# Mutating a nanobody against an Fe-S metabolism associated protein

The target is the Fe-S metabolism associated domain-containing protein of *Pseudidiomarina taiwanensis*.

Target sequence: MRLQVTDSHSAIQGYGQLTDFDLSALREQVRAQAPALRYLVQRSRELKANPSLQVAAHEVFGCEAQVWVRVTLDQDRVQLECYSESRVVNGLLAVLQDALNGASTEQVLAFQVQNYFTALGLADFISESRRNGLQAVVQAIQAAVRSNLANN

Starting nanobody, numbered sequentially along the chain: QVQLVESGGGSVQAGGSLRLSCAASGNLGSNYVVGWFRQAPGKEREGVAALTTGSGTTYYADSVKGRFTVSLDNAKNTVYLQMNSLKPEDTALYYCAAVPLLNVRAPRRESSWAYWGQGTQVTVSA

Predicted starting complex, target first:
């Protein structure tokens, strides 16, 4: 089975596990649900409050809204759970999870958050503070991945 | 709910052409992504081409770009895949799939498509 070869093509572009085909379909979905706020509120429904996630150990420092992230590895695949008390941030986290949840460690470490949201047509909606918070989330995910690799 | 029926498969010599049809039982309107997938023996199913029914925006896998064309006939509620310059490596079972645009998700592209046809065989001999 050559599943790893197919996934490796995605890592070159910094969009996590998503192919150009995935990005085209998601960008069209964003356009169809304009304005961006409407789209993000709809996506936010995918994330659910979880008391085991919403603890200090999983909190991401540097975000205006509270954000929690849990990262584990399953055979070189990243398992990601995110939550925020902000609906708009949860929408952004759901979009982030499309690229990263289930991705290989290589794909997560090469991920380019600014390029990703630009490719989807969401960059102009995201305020500077939310952009900084998303970077902090991605950096926390990448740091957790590096830590998990060092312990394996 | 949508039912999809593929037709137009067959055997052809390398360099030849075939046109596949995907007839939908419901009105797709402007609210779907329709995709063509293929699965060769012993390989995973892969996306080949897609079309958004509203905007007409298309996507092609690198392996077929320039050779395959996806199109929509709204009056017949049918999506076509025109396959030109066929190669032996294009031999596969070809599937039509559809998903409501609002329900598009990835990471599991195959699992995120709501409706699937039964497939039509394309065989390309050397």
């Amino acid at each position: 089975m050559r599943l790893q070869v197919t996934d490796s093509h995605s890592a070159i572009q910094g969009y996590g596990q998503l192919t150009d085909f995935d990005l085209s379909a998601l960008r069209e979905q964003v356009r169809a649900q304009a304005p961006a706020l409407r789209y993000l509120v709809q996506r936010s429904r995918e994330l659910k409050a979880n008391p085991s996630l919403q603890v200090a150990a999983h909190e991401v420092f540097g975000c205006e809204a509270q954000v929690w992230v849990r990262v584990t590895l399953d055979q070189d695949r990243v398992q990601l759970e995110c939550y925020s008390e902000s609906r708009v941030v949860n929408g952004l986290l759901a979009v982030l999870q499309d690229a990263l949840n289930g991705a290989s460690t290589e794909q997560v470490l090469a991920f380019q958050v600014q390029n990703y949201f630009t490719a989807l047509g969401l960059a102009d909606f995201i305020s500077e503070s939310r952009r900084n918070g998303l970077q902090a989330v991605v950096q926390a995910i990448q740091a957790a991945v590096r830590s998990n690799l060092a312990n394996n | 709910q949508v039912q999809l029926v593929e037709s137009g498969g067959g055997s052809v010599q390398a360099g030849g052409s075939l046109r596949l049809s995907c007839a939908a039982s419901g009105n797709l309107g402007s609210n779907y992504v329709v995709g063509w997938f293929r699965q060769a023996p012993g390989k995973e199913r892969e996306g080949v081409a897609a079309l958004t029914t509203g905007s007409g925006t298309t996507y092609y896998a690198d392996s077929v770009k320039g050779r395959f064309t996806v199109s929509l006939d709204n009056a017949k509620n049918t999506v076509y895949l025109q396959m030109n310059s066929l190669k032996p490596e294009d031999t596969a079972l070809y599937y039509c799939a559809a998903v409501p645009l609002l329900n598009v998700r990835a990471p599991r592209r195959e699992s995120s498509w709501a409706y699937w046809g039964q497939g039509t065989q394309v065989t390309v001999s050397a």

All structures and binding effects described here come from computation, not measurement.

## Tryptophan in place of Arg105

With tryptophan in place of the binder's Arg105, predicted affinity falls. This CDR3 arginine forms a salt bridge with target Glu46, despite lying against the like-charged Arg43. The mutant cannot be placed reliably, plausibly because a neutral indole offers the glutamate no countercharge.

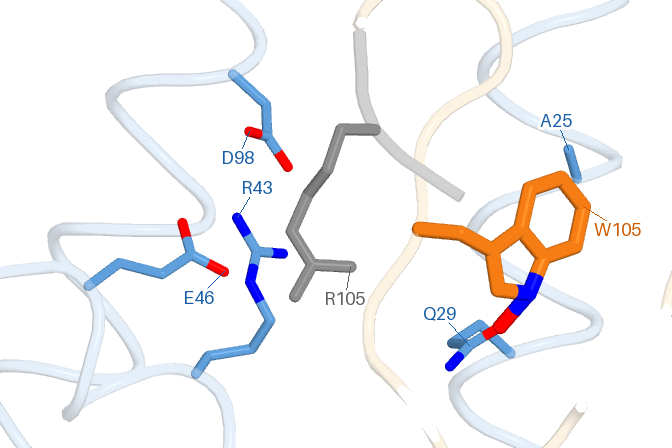
Tryptophan in place of Arg105 near target Arg43, Glu46 and Asp98, with the old side chain gray, the new one orange and target residues blue. These views use one predicted model apiece and draw its polar contacts as dashes; the text counts only contacts that most of the models share.

## Tryptophan in place of Leu101, methionine in place of Val104

Tryptophan in place of Leu101 and methionine in place of Val104, both in CDR3, together lower predicted affinity. The leucine rests against target Glu28, Gln29 and Ala32, the valine against Ala25, and both backbones hydrogen-bond to Gln29. No dependable binding mode emerges. Larger side chains may crowd this helical surface, but neither mutation can be singled out.

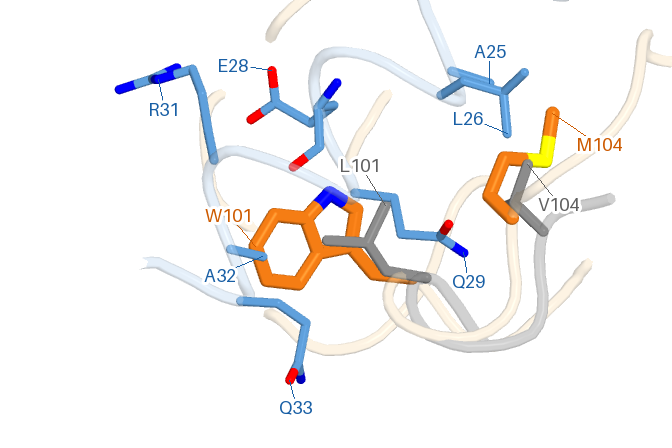
Tryptophan in place of Leu101 and methionine in place of Val104, overlaid on the earlier pose near target Ala25, Gln29 and Ala32.

## Glutamine in place of Leu101

The mutant with glutamine in place of Leu101 is inferior by the score. Its placement is again uncertain. Glutamine is close to leucine in size, so the likely loss is branched, nonpolar packing against the target helix. The starting design remains the incumbent.

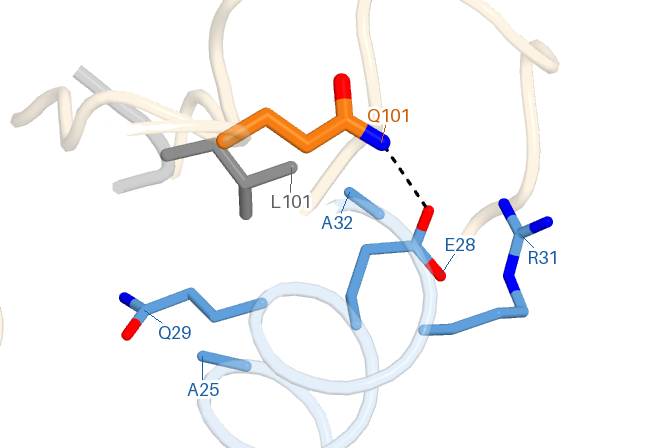
Glutamine in place of Leu101, with target Glu28, Gln29 and Ala32.

## Serine in place of Thr57

Serine in place of Thr57, in CDR2, raises predicted affinity sharply. The threonine only grazes target Ser24 and Glu28, whereas serine hydrogen-bonds to Ser24. Shedding a methyl group may let the hydroxyl approach more closely.

The nanobody also shifts: its Val33 reaches target Phe21 and its Thr52 hydrogen-bonds to Glu28, while packing on target Asp20, Ala25 and Ala32 is lost. The gain may therefore reflect the whole rearrangement. This mutant becomes the incumbent.

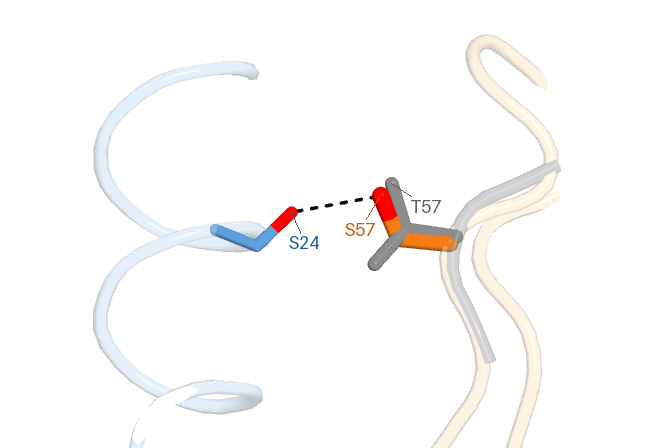
Serine in place of Thr57 beside target Ser24, with the old binder overlaid on the new pose.

## Serine in place of Leu101

Predicted affinity is much lower with serine in place of Leu101. The incumbent's leucine still covers target Glu28 and Gln29, and the mutant has no trustworthy pose. Serine is probably too short and polar to replace that packing.

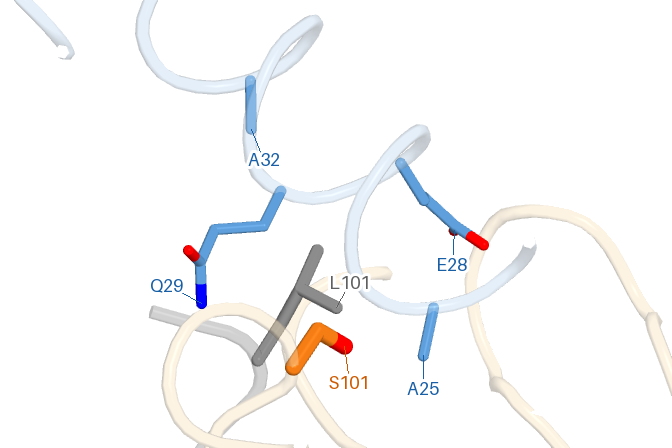
Serine in place of Leu101, overlaid on the earlier pose with target Glu28 and Gln29.

## Leucine in place of Gly54

The modelled interface deteriorates with leucine in place of Gly54. This CDR2 glycine merely brushes target Glu28, and leucine adds only a glancing contact with Ala32 as the pose shifts. A hydrophobic side chain beside a carboxylate, with little to bury itself against, seems a poor match.

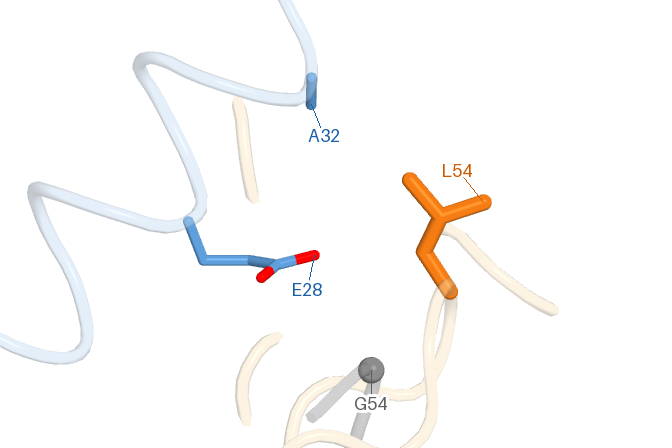
Leucine in place of Gly54, with target Glu28 and Ala32.

## Valine in place of Pro107

Valine in place of Pro107, in CDR3, gives higher predicted affinity. Proline lies against Gln17 in a target loop. In the shifted pose, valine instead packs against Phe21 and makes a backbone hydrogen bond to Asp22. Unlike proline, it has an amide hydrogen to donate, which may explain that bond. Valine joins Ser57 in the incumbent.

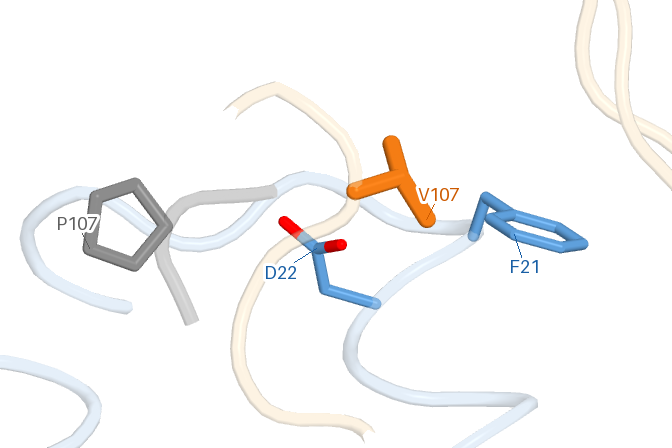
Valine in place of Pro107 near target Phe21 and Asp22, with the old binder overlaid on the new pose.

## Aspartate in place of Leu101

With aspartate in place of Leu101, predicted affinity falls steeply. No convincing complex is obtained. The mutation would put a negative charge where leucine contacts target Glu28, probably adding repulsion to the loss of nonpolar packing.

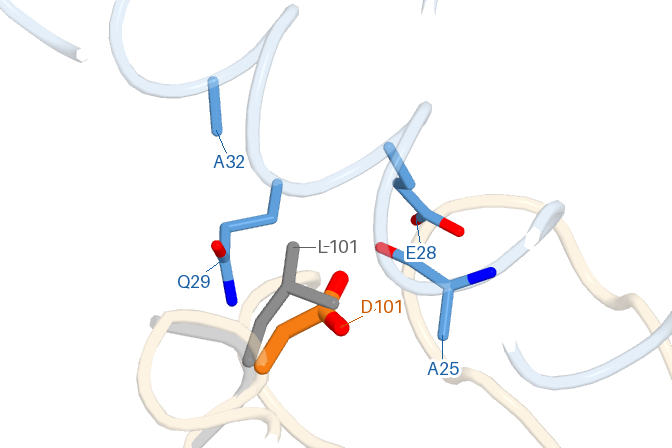
Aspartate in place of Leu101, overlaid on the earlier pose with target Glu28 and Gln29.

## Asparagine in place of Gly54, alanine in place of Val104

The mutant carrying asparagine in place of Gly54 and alanine in place of Val104 is superior by the score. Asparagine hydrogen-bonds to target Glu28, while the binder's Thr52 and Ser55 each lose a bond to that residue. Alanine gives up valine's contact with Ala25 but keeps the backbone bond to Gln29.

Nearby, binder Ala106 settles against Gln17 and Val107 against Asp22, so a smaller residue may help CDR3 seat itself. This comparison cannot divide the credit, and both mutations enter the incumbent.

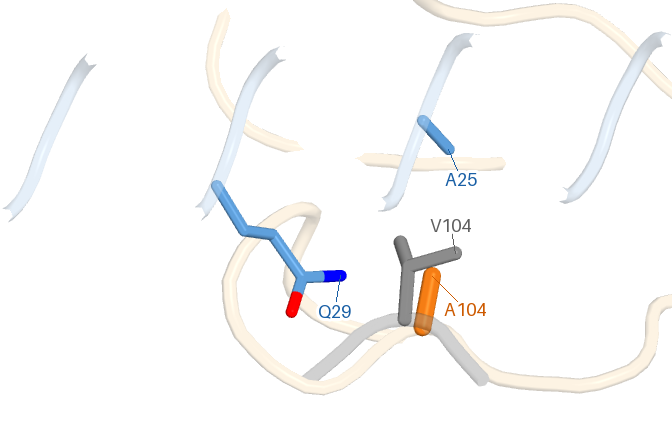
Alanine in place of Val104, with target Ala25 and Gln29.

## Isoleucine in place of Ala106, tyrosine in place of Trp113

Isoleucine in place of Ala106, combined with tyrosine in place of Trp113, makes the modelled interface deteriorate badly. Isoleucine keeps the contact with target Gln17 and adds Leu18, but the binder's Val107 comes away from Asp22. Neither aromatic residue at 113 touches the target consistently. Extra bulk at 106 might displace CDR3, or Trp113 might support the loop internally; the two effects cannot be separated.

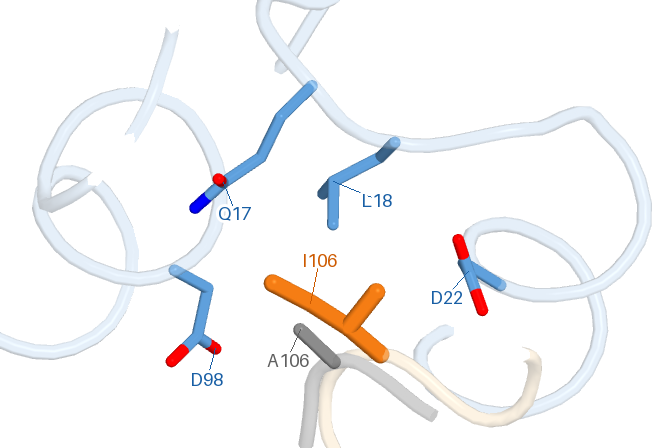
Isoleucine in place of Ala106, with target Gln17, Leu18 and Asp22.

## Glycine in place of Asn54

Glycine in place of Asn54 leaves predicted affinity essentially unchanged. The asparagine's hydrogen bond to target Glu28 disappears, but binder Ser55 supplies one, and Leu101 gains packing on Gln29. Asn54 thus looks dispensable, which points to Ala104 as the main source of the earlier paired gain. The incumbent keeps its asparagine.

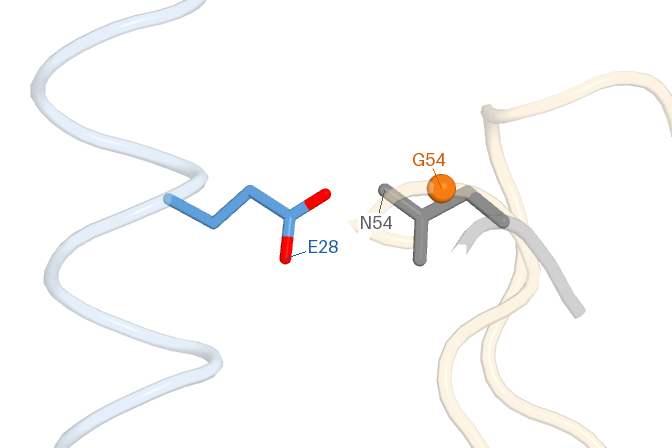
Glycine in place of Asn54, with target Glu28.

## Leucine in place of Val107

Predicted affinity is lower with leucine in place of Val107. Leucine retains the Phe21 contact and the backbone bond to Asp22, but not valine's packing against Asp22. As the pose shifts, binder Ser57 leaves Phe21 and Arg105 loses a hydrogen bond to Gln29. The longer side chain appears to fit less snugly, and new bonds from CDR2 to Glu28 do not compensate.

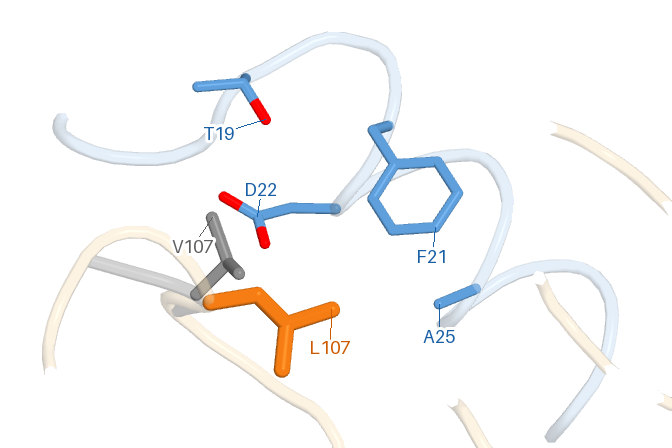
Leucine in place of Val107, with target Phe21 and Asp22.

## Glycine in place of Asn54, leucine in place of Val107

Together, glycine in place of Asn54 and leucine in place of Val107 score about level with the incumbent, which stays. Leucine again lacks the packing against target Asp22, and binder Thr52 and Ser55 take over bonding to Glu28. Glycine's flexibility may help accommodate the leucine, although the contacts do not clearly explain why its penalty vanishes.

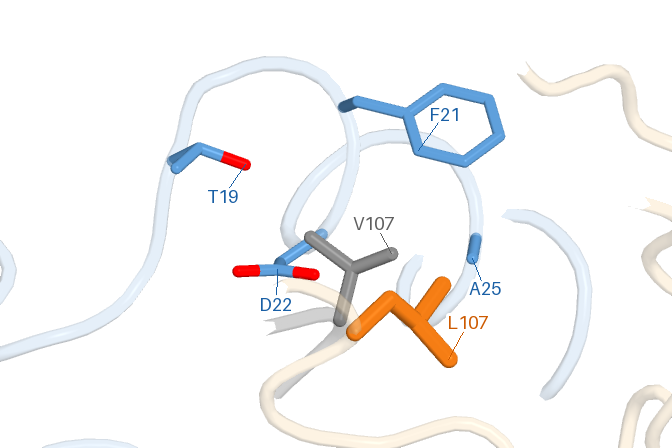
Leucine in place of Val107 in the double mutant, with target Phe21 and Asp22.

## Phenylalanine in place of Val107

Phenylalanine in place of Val107 sends predicted affinity far lower. The ring meets target Phe21 and the backbone bond survives, but packing against Asp22 goes. Binder Ser57 also parts from Phe21, and Ala106 from Gln17. The site seems to suit valine, accept leucine only in some settings, and lack room for an aromatic ring.

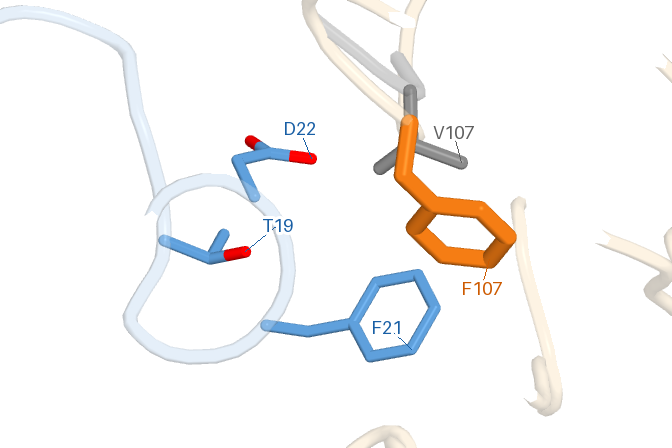
Phenylalanine in place of Val107, with target Thr19, Phe21 and Asp22.

## Arginine in place of Thr52, lysine in place of Ala104

With arginine in place of Thr52 and lysine in place of Ala104, the mutant is far inferior by the score. The incumbent's threonine sits against target Phe21, and its alanine bonds to Gln29 through the backbone. The mutant has no reliable pose. Positive charges might seem attractive near Glu28, but either long side chain could obstruct these close contacts.

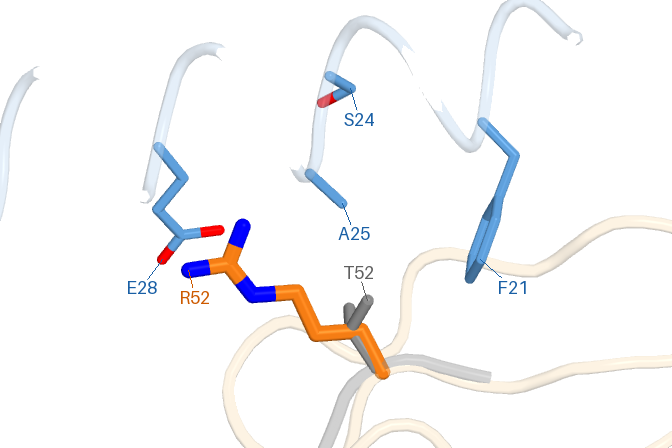
Arginine in place of Thr52, overlaid on the earlier pose with target Phe21, Ala25 and Glu28.

## What the target wants from a binder

The best design carries Asn54, Ser57, Ala104 and Val107. Its predicted affinity is far higher than the starting nanobody's, and its interface is modelled with confidence.

Final sequence: QVQLVESGGGSVQAGGSLRLSCAASGNLGSNYVVGWFRQAPGKEREGVAALTTNSGSTYYADSVKGRFTVSLDNAKNTVYLQMNSLKPEDTALYYCAAVPLLNARAVRRESSWAYWGQGTQVTVSA

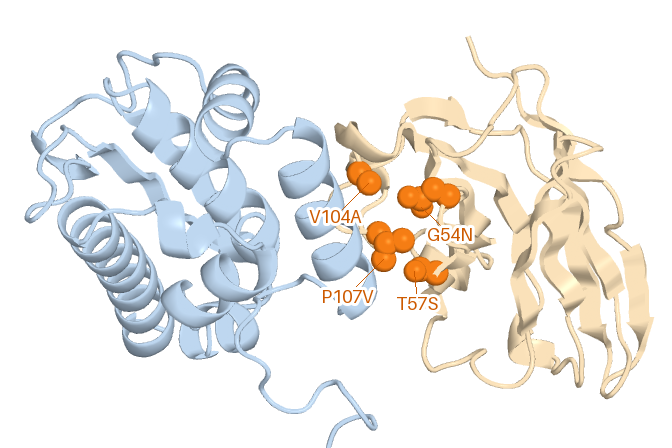
The final complex, with the target pale blue, the binder pale orange and the mutated side chains as orange spheres.

The predictions favor close packing around target Phe21, supplied by binder Val33, Ala50, Thr52, Ser57, Tyr59 and Val107. Compact side chains do best at 57 and 107. The Ser57 bond to Ser24 is absent from the final model, so fit may matter more than that bond.

Along the same target helix, they favor binder Leu101 against Glu28 and probably a small residue at 104, with both backbones bonded to Gln29. Glu28 accepts several hydrogen-bonding partners, and either asparagine or glycine serves at binder position 54. Arginine is favored at 105, where it ends up forming salt bridges with target Glu46 and Asp98.

The mutations to avoid, by these predictions, are polar or acidic residues at 101, leucine at 54, and aromatic rings at 105 or 107. Larger side chains at 52, 104 and 106 are also suspect, though they appear only in paired mutations.